Mutating a minibinder against methylmalonyl-CoA epimerase

The target was methylmalonyl-CoA epimerase from Virgibacillus.

Target sequence: MQNLAHIAIAVKSIEKALPFYTDLLGIPLKYTEIIPSEAIKAAFLQLGEVSIELMEPINATSTIQRFIDKRGEGIHHIAFEVAKLEKQLTKLSEAGVRLVDKQPRPGASGSQVAFIHPSAANGVLLELCQHNHTTGN

Starting binder sequence: LALLRAAIRRGPLSAAEFARLFRAEGGRDQATFYEVFQEMFELLVPPPEPESDDEDDEDWIEVANATIRRSMYRDFWREFQRQ

Backbone model:
């Protein structure tokens, strides 16, 4: 593992949740974003090099609404930056770790990503991402 | 947007190439941009097959897939706005 990349948190309301982070914890808001077709609003907070993303469902079509309905508000996933994603996945697979993704998939900003099933991490969905693709695979 | 869709079927496009072709064919609105992006995403980033018929496995595949889709869409839309 190289770095903690980001923490995503499902919330019912960014308006109600945000003041705790910005006003009481002093974590600055970077920006907000709406993706209407995904029915999601997001707020991005910057804690050092780590991004904290609060995700609010706009309506019942949102996958975030389904997440909250089934699992409640809270951590949606945690992302780690890794140097050699394929090697890391091979190691996890050989150790019997249950993976959502056995192989890397394309992700944001030209990254490669893979998700680890929450059973390996005490109920937390983990994302591994590699941005520095200096070696193939 | 026929040329963009044809290009998507020939292979994955970078955010820059997608944005360039969308604009060149008169595309402007976010809803249409998202629709064509989703067509490409479904071809480029297919969800993994579940390892079991467990409903929990399918749920986490959906969560992971939607997470990737939103992250990639954000990059693609920002690149379009930048151009």
């Amino acid at each position: 593992m190289q770095n903690l990349a980001h923490i995503a948190i499902a919330v019912k309301s960014i308006e109600k949740a945000l003041p705790f982070y910005t006003d009481l914890l002093g974590i600055p808001l970077k920006y907000t974003e709406i993706i209407p077709s995904e029915a999601i609003k997001a707020a991005f907070l910057q804690l050092g090099e780590v991004s904290i993303e609060l995700m609010e469902p706009i309506n019942a079509t949102s996958t975030i609404q389904r997440f909250i309905d089934k699992r409640g508000e809270g951590i949606h996933h945690i992302a780690f930056e890794v140097a050699k994603l394929e090697k890391q996945l091979t190691k996890l697979s050989e150790a019997g770790v249950r993976l959502v993704d056995k192989q890397p998939r394309p992700g944001a900003s030209g990254s490669q990503v893979a998700f680890i099933h929450p059973s390996a991490a005490n109920g937390v969905l983990l994302e591994l991402c590699q941005h520095n693709h200096t070696t193939g695979n | 947007l026929a040329l963009l869709r044809a290009a998507i079927r020939r292979g994955p496009l970078s955010a820059a190439e997608f944005a360039r072709l969308f604009r060149a064919e008169g595309g402007r609105d976010q809803a249409t941009f998202y629709e064509v992006f989703q067509e490409m995403f479904e071809l480029l980033v297919p969800p993994p097959e579940p390892e079991s018929d467990d409903e929990d496995d399918e749920d986490w595949i959906e969560v992971a897939n939607a997470t990737i889709r939103r992250s990639m869409y954000r990059d693609f839309w920002r690149e379009f706005q930048r151009q």

All structures and effects on binding described here were computed, not measured.

The first mutant combined V45W, R69Q and R74Q in the binder, and its predicted effect on binding was unfavorable. The starting design therefore remained the reference, meaning the best design so far. In the binder's fourth helix, Q69 lost the salt bridge that arginine had made with target E38. Q74 traded packing on target E33 and F44 for a hydrogen bond to E33 and contact with I35. In the preceding loop, W45 kept target P106 but lost R105. Removing two positive charges beside target glutamates may have hurt, although no mutation was isolated.

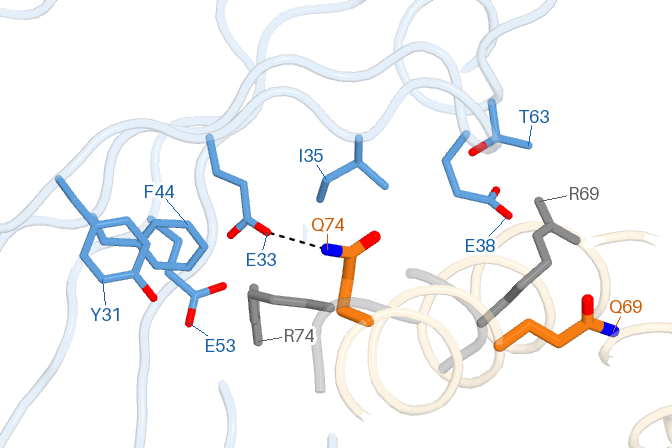
Binder R74Q and R69Q near target E33, I35, E38 and F44, with old side chains gray, new ones orange and target residues blue. Dashes in these pictures mark polar contacts in a single prediction; only those that persist from model to model count as bonds in the text.

For the R70L mutant, predicted affinity rose relative to the reference. The binder's arginine, in the fourth helix, had lain against target E38 and I40 and hydrogen-bonded to T63. Leucine gave up that bond, kept both packing partners and added target I35. A nonpolar side chain plausibly suited the two isoleucines better than a charged one. The gain came even though binder V45 and P48 lost their contacts. R70L was carried forward.

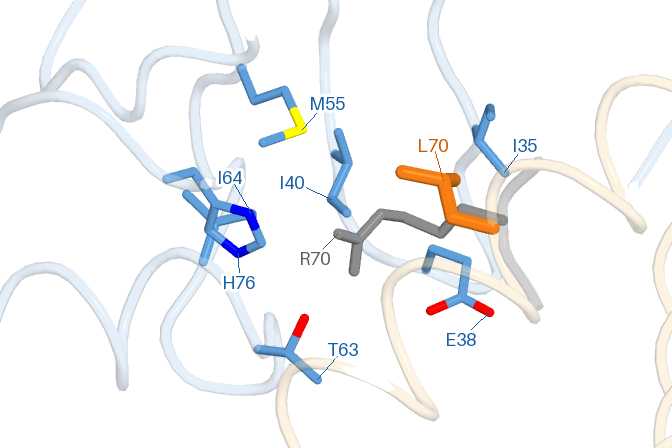
Binder R70L among target I35, E38, I40 and T63.

In terms of predicted binding, the S52Y mutant was essentially unchanged. The serine, in the binder's loop, had no lasting contact, whereas tyrosine rested against target R98. Nearby, binder D59 lost its salt bridge to target R71 and packed against K70. Aromatic rings often stack well on arginine, but this extra contact brought no net benefit, and serine was retained.

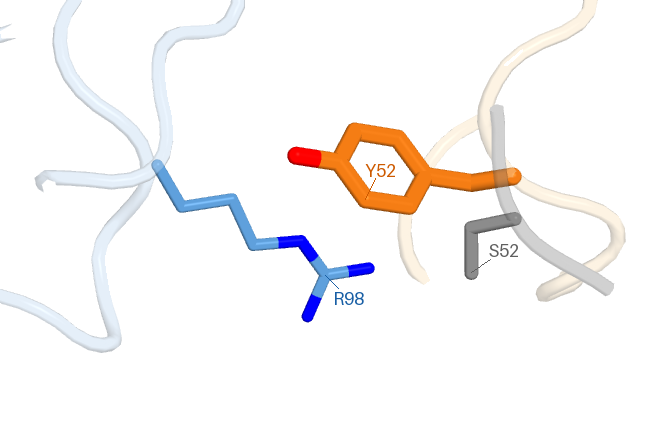
Binder S52Y beside target R98.

I61V was predicted to make binding neither stronger nor weaker. Both isoleucine and the shorter valine only grazed target V100 from the binder's fourth helix, so the missing carbon probably had little to contribute. The reference kept I61.

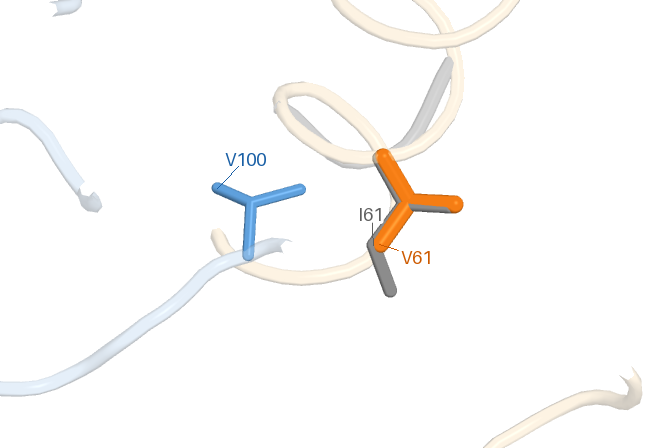
Binder I61V beside target V100.

W60F, T67L and R74M were evaluated together, and the prediction was strongly unfavorable. The mutant could not be placed on the target with confidence, so its contacts could not be read. In the reference, binder W60 nestled among target F67, R71, H117, P118 and L125, while binder T67 met target H77 and F115. Binder R74 lay against target F44 and formed a salt bridge with E33. A smaller ring, a bulkier residue at 67 or the lost charge could each have been responsible. None of the three was kept.

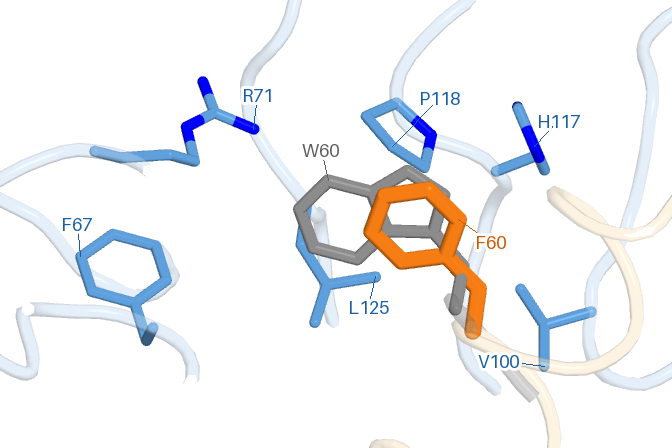
Binder W60F with target F67, R71, H117, P118 and L125.

With E51A, D57E and R69K, predicted affinity fell, and the reference stood. Binder loop position 51 had no stable contact before or after. Binder D57, early in the fourth helix, had formed a salt bridge with target R98 and a hydrogen bond with H117, but E57 merely brushed R98. Likewise, K69 only skimmed target E38, arginine's former salt-bridge partner. Both swaps preserved charge yet lost the pairing, suggesting that side-chain length and shape also counted.

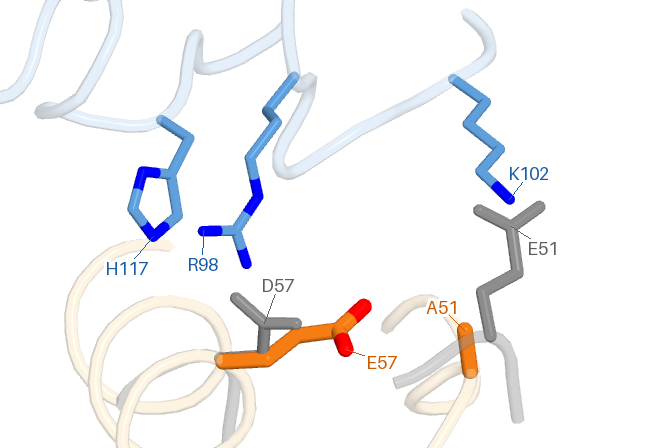
Binder D57E and E51A near target R98, K102 and H117.

The L70K mutant was predicted to have impaired binding. Lysine kept leucine's contacts with target I35, E38 and I40, reached M55 and formed a salt bridge with E53. However, binder Y34 lost its hold on target E38, and binder Y73 left target I35. The cost of taking a charged group out of water and placing it among nonpolar residues may have outweighed the new bridge. Leucine stayed.

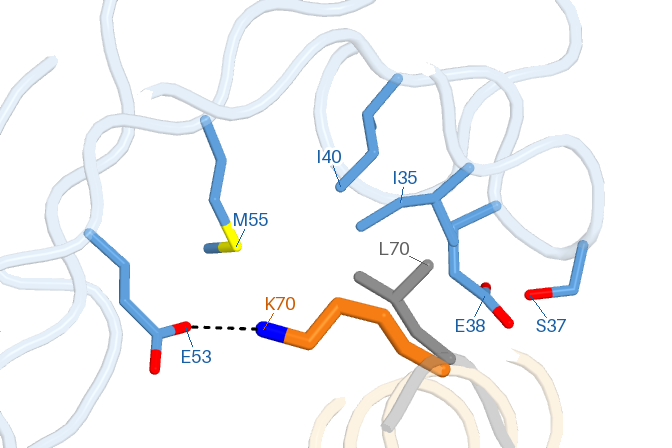
Binder L70K among target I35, E38, I40, E53 and M55.

Together, I61A, I68M and M72K, all in the binder's fourth helix, were predicted to weaken binding. Position 61 still only grazed target V100. M68 retained target R105 and V113 but exchanged F115 for G107. K72 gained a hydrogen bond to the backbone of target G107 while losing methionine's contact with A108. Binder D54 and D59 also lost salt bridges. Poorer nonpolar packing was one plausible cause, but the mutations could not be separated, and all were dropped.

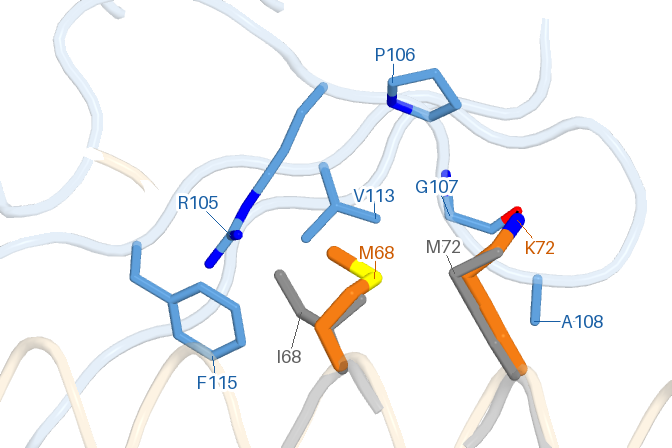
Binder I68M and M72K near target R105, G107, A108, V113 and F115.

When D57E, A64G and R78K were evaluated together, the computed verdict was unfavorable, leaving the reference in place. Binder E57 held the salt bridge to target R98 this time, but lacked the hydrogen bond to H117. Binder A64 had sat against target F115, which glycine hardly reached. Binder K78 lost arginine's links to target Y31 and E33. Glycine both removes a methyl group and tends to destabilize helices, making it a reasonable, though unproven, suspect.

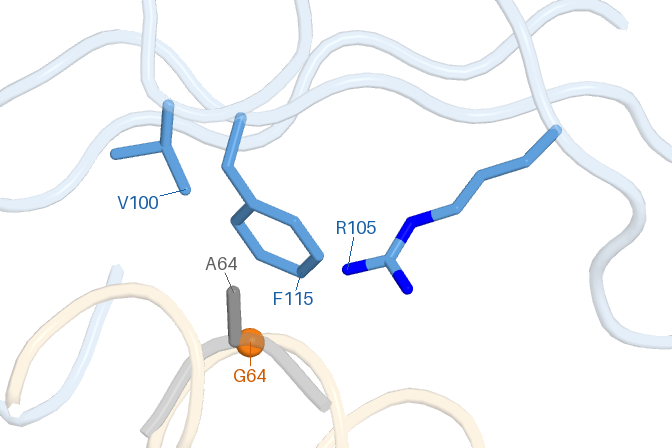
Binder A64G near target V100, R105 and F115.

For the mutant carrying D59E, A66S and L70R, modelled affinity dropped. Binder E59 preserved the salt bridges to target K70 and R71, and binder S66 touched target T63 as alanine had. Arginine at binder position 70 kept only target I40, losing I35 and E38. This agreed with the earlier preference for leucine, although the other mutations may have contributed. The reference was unchanged.

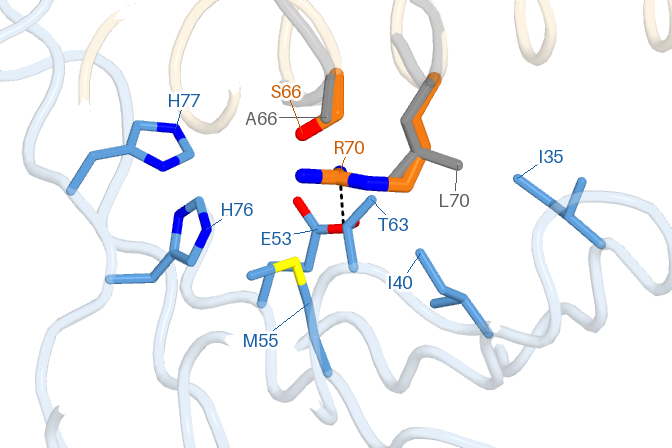
Binder L70R and A66S near target I35, I40 and T63.

Predicted binding improved in the N65T mutant. Threonine, in the binder's fourth helix, hydrogen-bonded to target R105 just as asparagine had. The difference appeared in the binder's loop, where V45 regained target R105 and P106, and P48 regained V100. The branched side chain may have helped settle this region, but the same loop contacts had returned in the preceding mutant, so they did not fully explain the gain. N65T joined R70L in the reference.

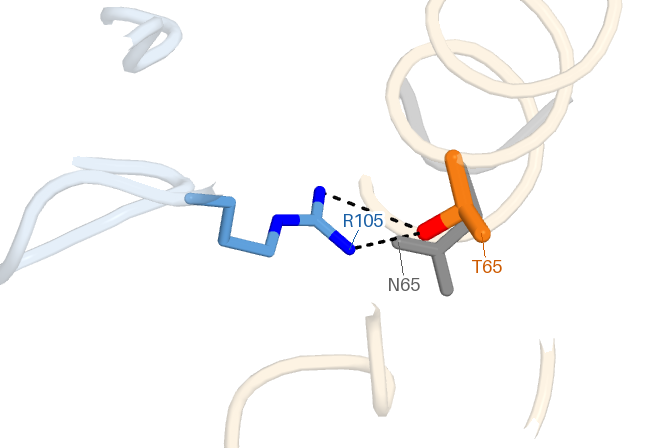
Binder N65T beside target R105.

D59N was expected to make binding neither stronger nor weaker. Near the start of the binder's fourth helix, asparagine still leaned on target K70 but could not form aspartate's salt bridge. That bridge seemed to be worth little, perhaps because water competes well for charges at the edge of an interface. D59 was retained.

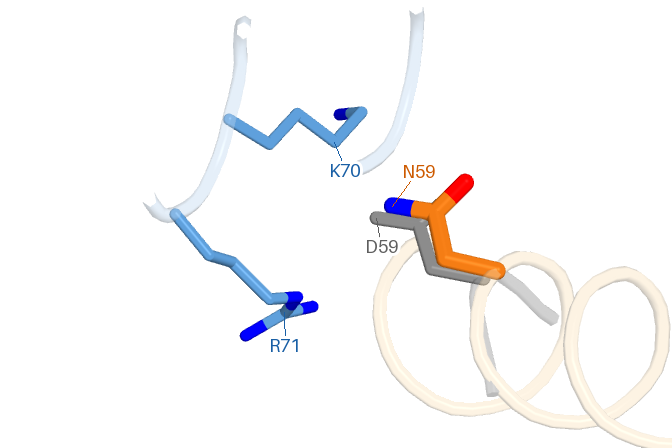
Binder D59N near target K70 and R71.

Q30L was evaluated next, and the predicted effect was neutral. In the binder's third helix, glutamine had only brushed target I34 and P36, while leucine packed against P36. Elsewhere, binder Y73 and R74 gained contacts while binder V63 and R78 lost some. Extra nonpolar surface here gave no net advantage, and the mutation was not kept.

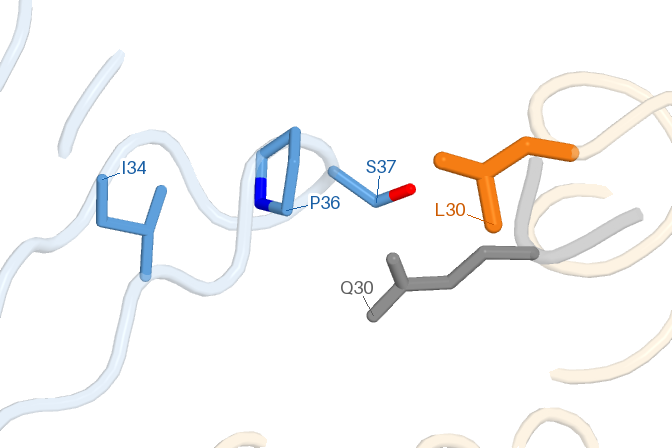
Binder Q30L near target I34, P36 and S37.

With Q30E, T67V and D75E together, predicted affinity increased. Binder E30 gained a hydrogen bond to target S37. Binder V67 kept threonine's contacts with target H77 and F115, replacing a hydroxyl with a methyl of similar size, which plausibly suited those rings. Binder E75 preserved the hydrogen bonds to the backbone and side chain of target S109, and its extra length added packing on A108 and S109. No single mutation could be credited, and all three entered the reference.

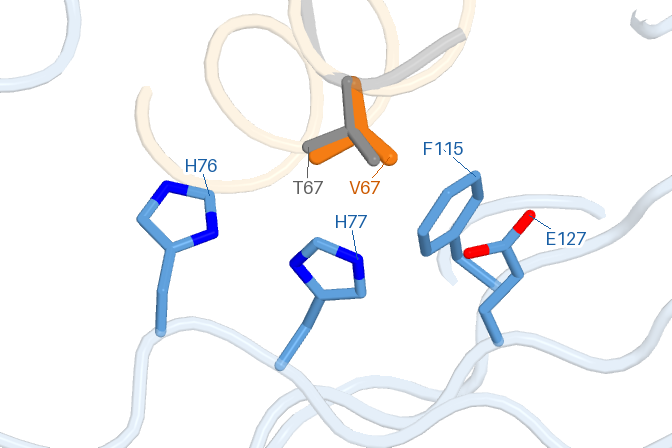
Binder T67V among target H76, H77, F115 and E127.

The R78K mutant was about unchanged in predicted binding. Late in the binder's fourth helix, arginine had hydrogen-bonded to target Y31 and formed a salt bridge with E33, whereas lysine found no regular partner. These contacts appeared dispensable, hinting that the earlier decline with D57E, A64G and R78K came from the other two mutations. The reference kept arginine.

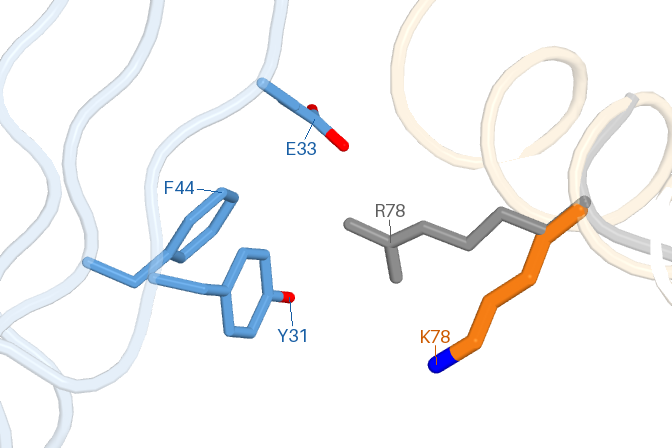
Binder R78K near target Y31, E33 and F44.

On its own, D59E was predicted to leave binding about as strong as before. The binder's longer glutamate made the same salt bridge to target K70. Together with D59N, this suggested a position tolerant of modest changes in length or charge. Aspartate stayed.

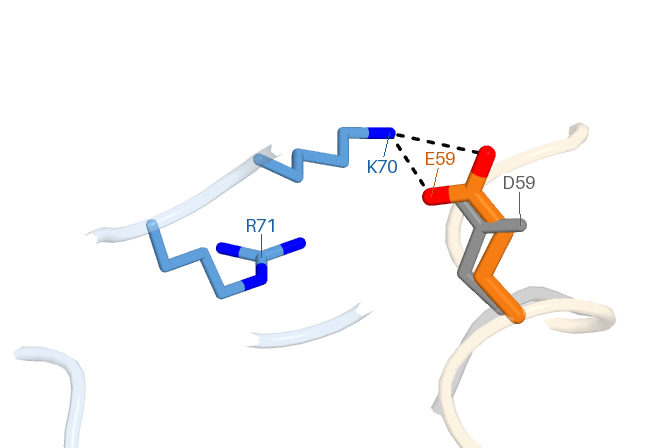
Binder D59E near target K70 and R71.

E30F, M72Y and E75L were evaluated as a set, and the prediction was strongly unfavorable. Binder F30 exchanged the hydrogen bond to target S37 for packing on P36 and S37. Binder Y72 spread across target P106, G107 and A108, hydrogen-bonding to the backbone of the first two. Binder L75 still touched target A108 and S109 but could make neither hydrogen bond to S109, and binder L70 lost target E38. Leaving the two target serines without these partners may have cost more than the added packing returned, though the bulky tyrosine could also have contributed. The set was not kept.

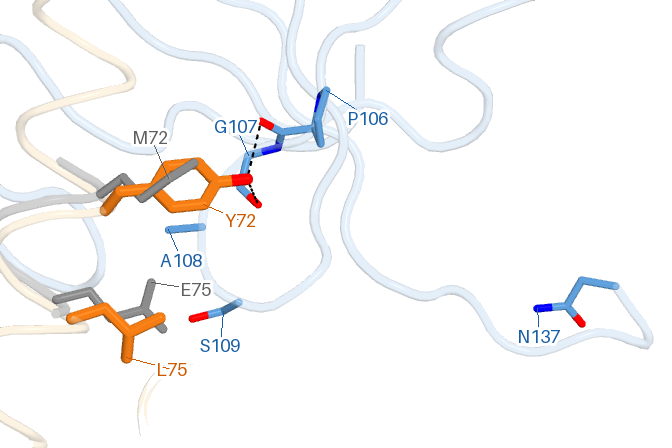
Binder M72Y and E75L near target P106, G107, A108 and S109.

The best design overall carried Q30E, N65T, T67V, R70L and D75E. It was predicted to bind far better than the starting design, and its interface was modelled with confidence.

Final binder sequence: LALLRAAIRRGPLSAAEFARLFRAEGGRDEATFYEVFQEMFELLVPPPEPESDDEDDEDWIEVATAVIRLSMYREFWREFQRQ

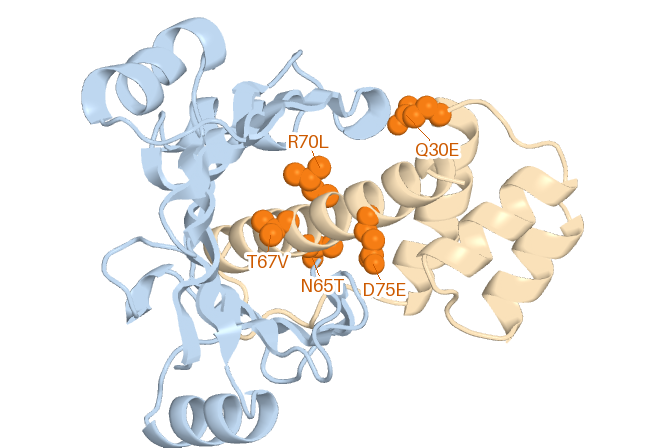
The final complex, with the target pale blue, the binder pale orange and side chains that differ from the start shown as orange spheres.

The predictions favored a binder whose fourth helix laid well-fitted nonpolar side chains against the target. The clearest preferences, each tested alone, were leucine over arginine or lysine at binder position 70, beside target I35 and I40, and threonine over asparagine at position 65, facing target R105. The best design also placed W60 in the pocket around target F67 and L125, and A64, V67 and I68 around target F115. These positions were changed only in combinations, so their individual importance was less certain.

Around that core, the predictions favored polar partners, again on evidence from combined mutations: binder D57 for target R98, R69 for target E38, R74 for target E33 and E53, and glutamates at 30 and 75 for target S37 and S109. Binder positions 52, 59, 61 and 78 tolerated the single mutations tried. The changes to avoid were a positive charge at 70 and, more tentatively, shrinking W60 or A64, replacing the arginines at 69 and 74, or trading the hydrogen bonds to the target's serines for nonpolar bulk.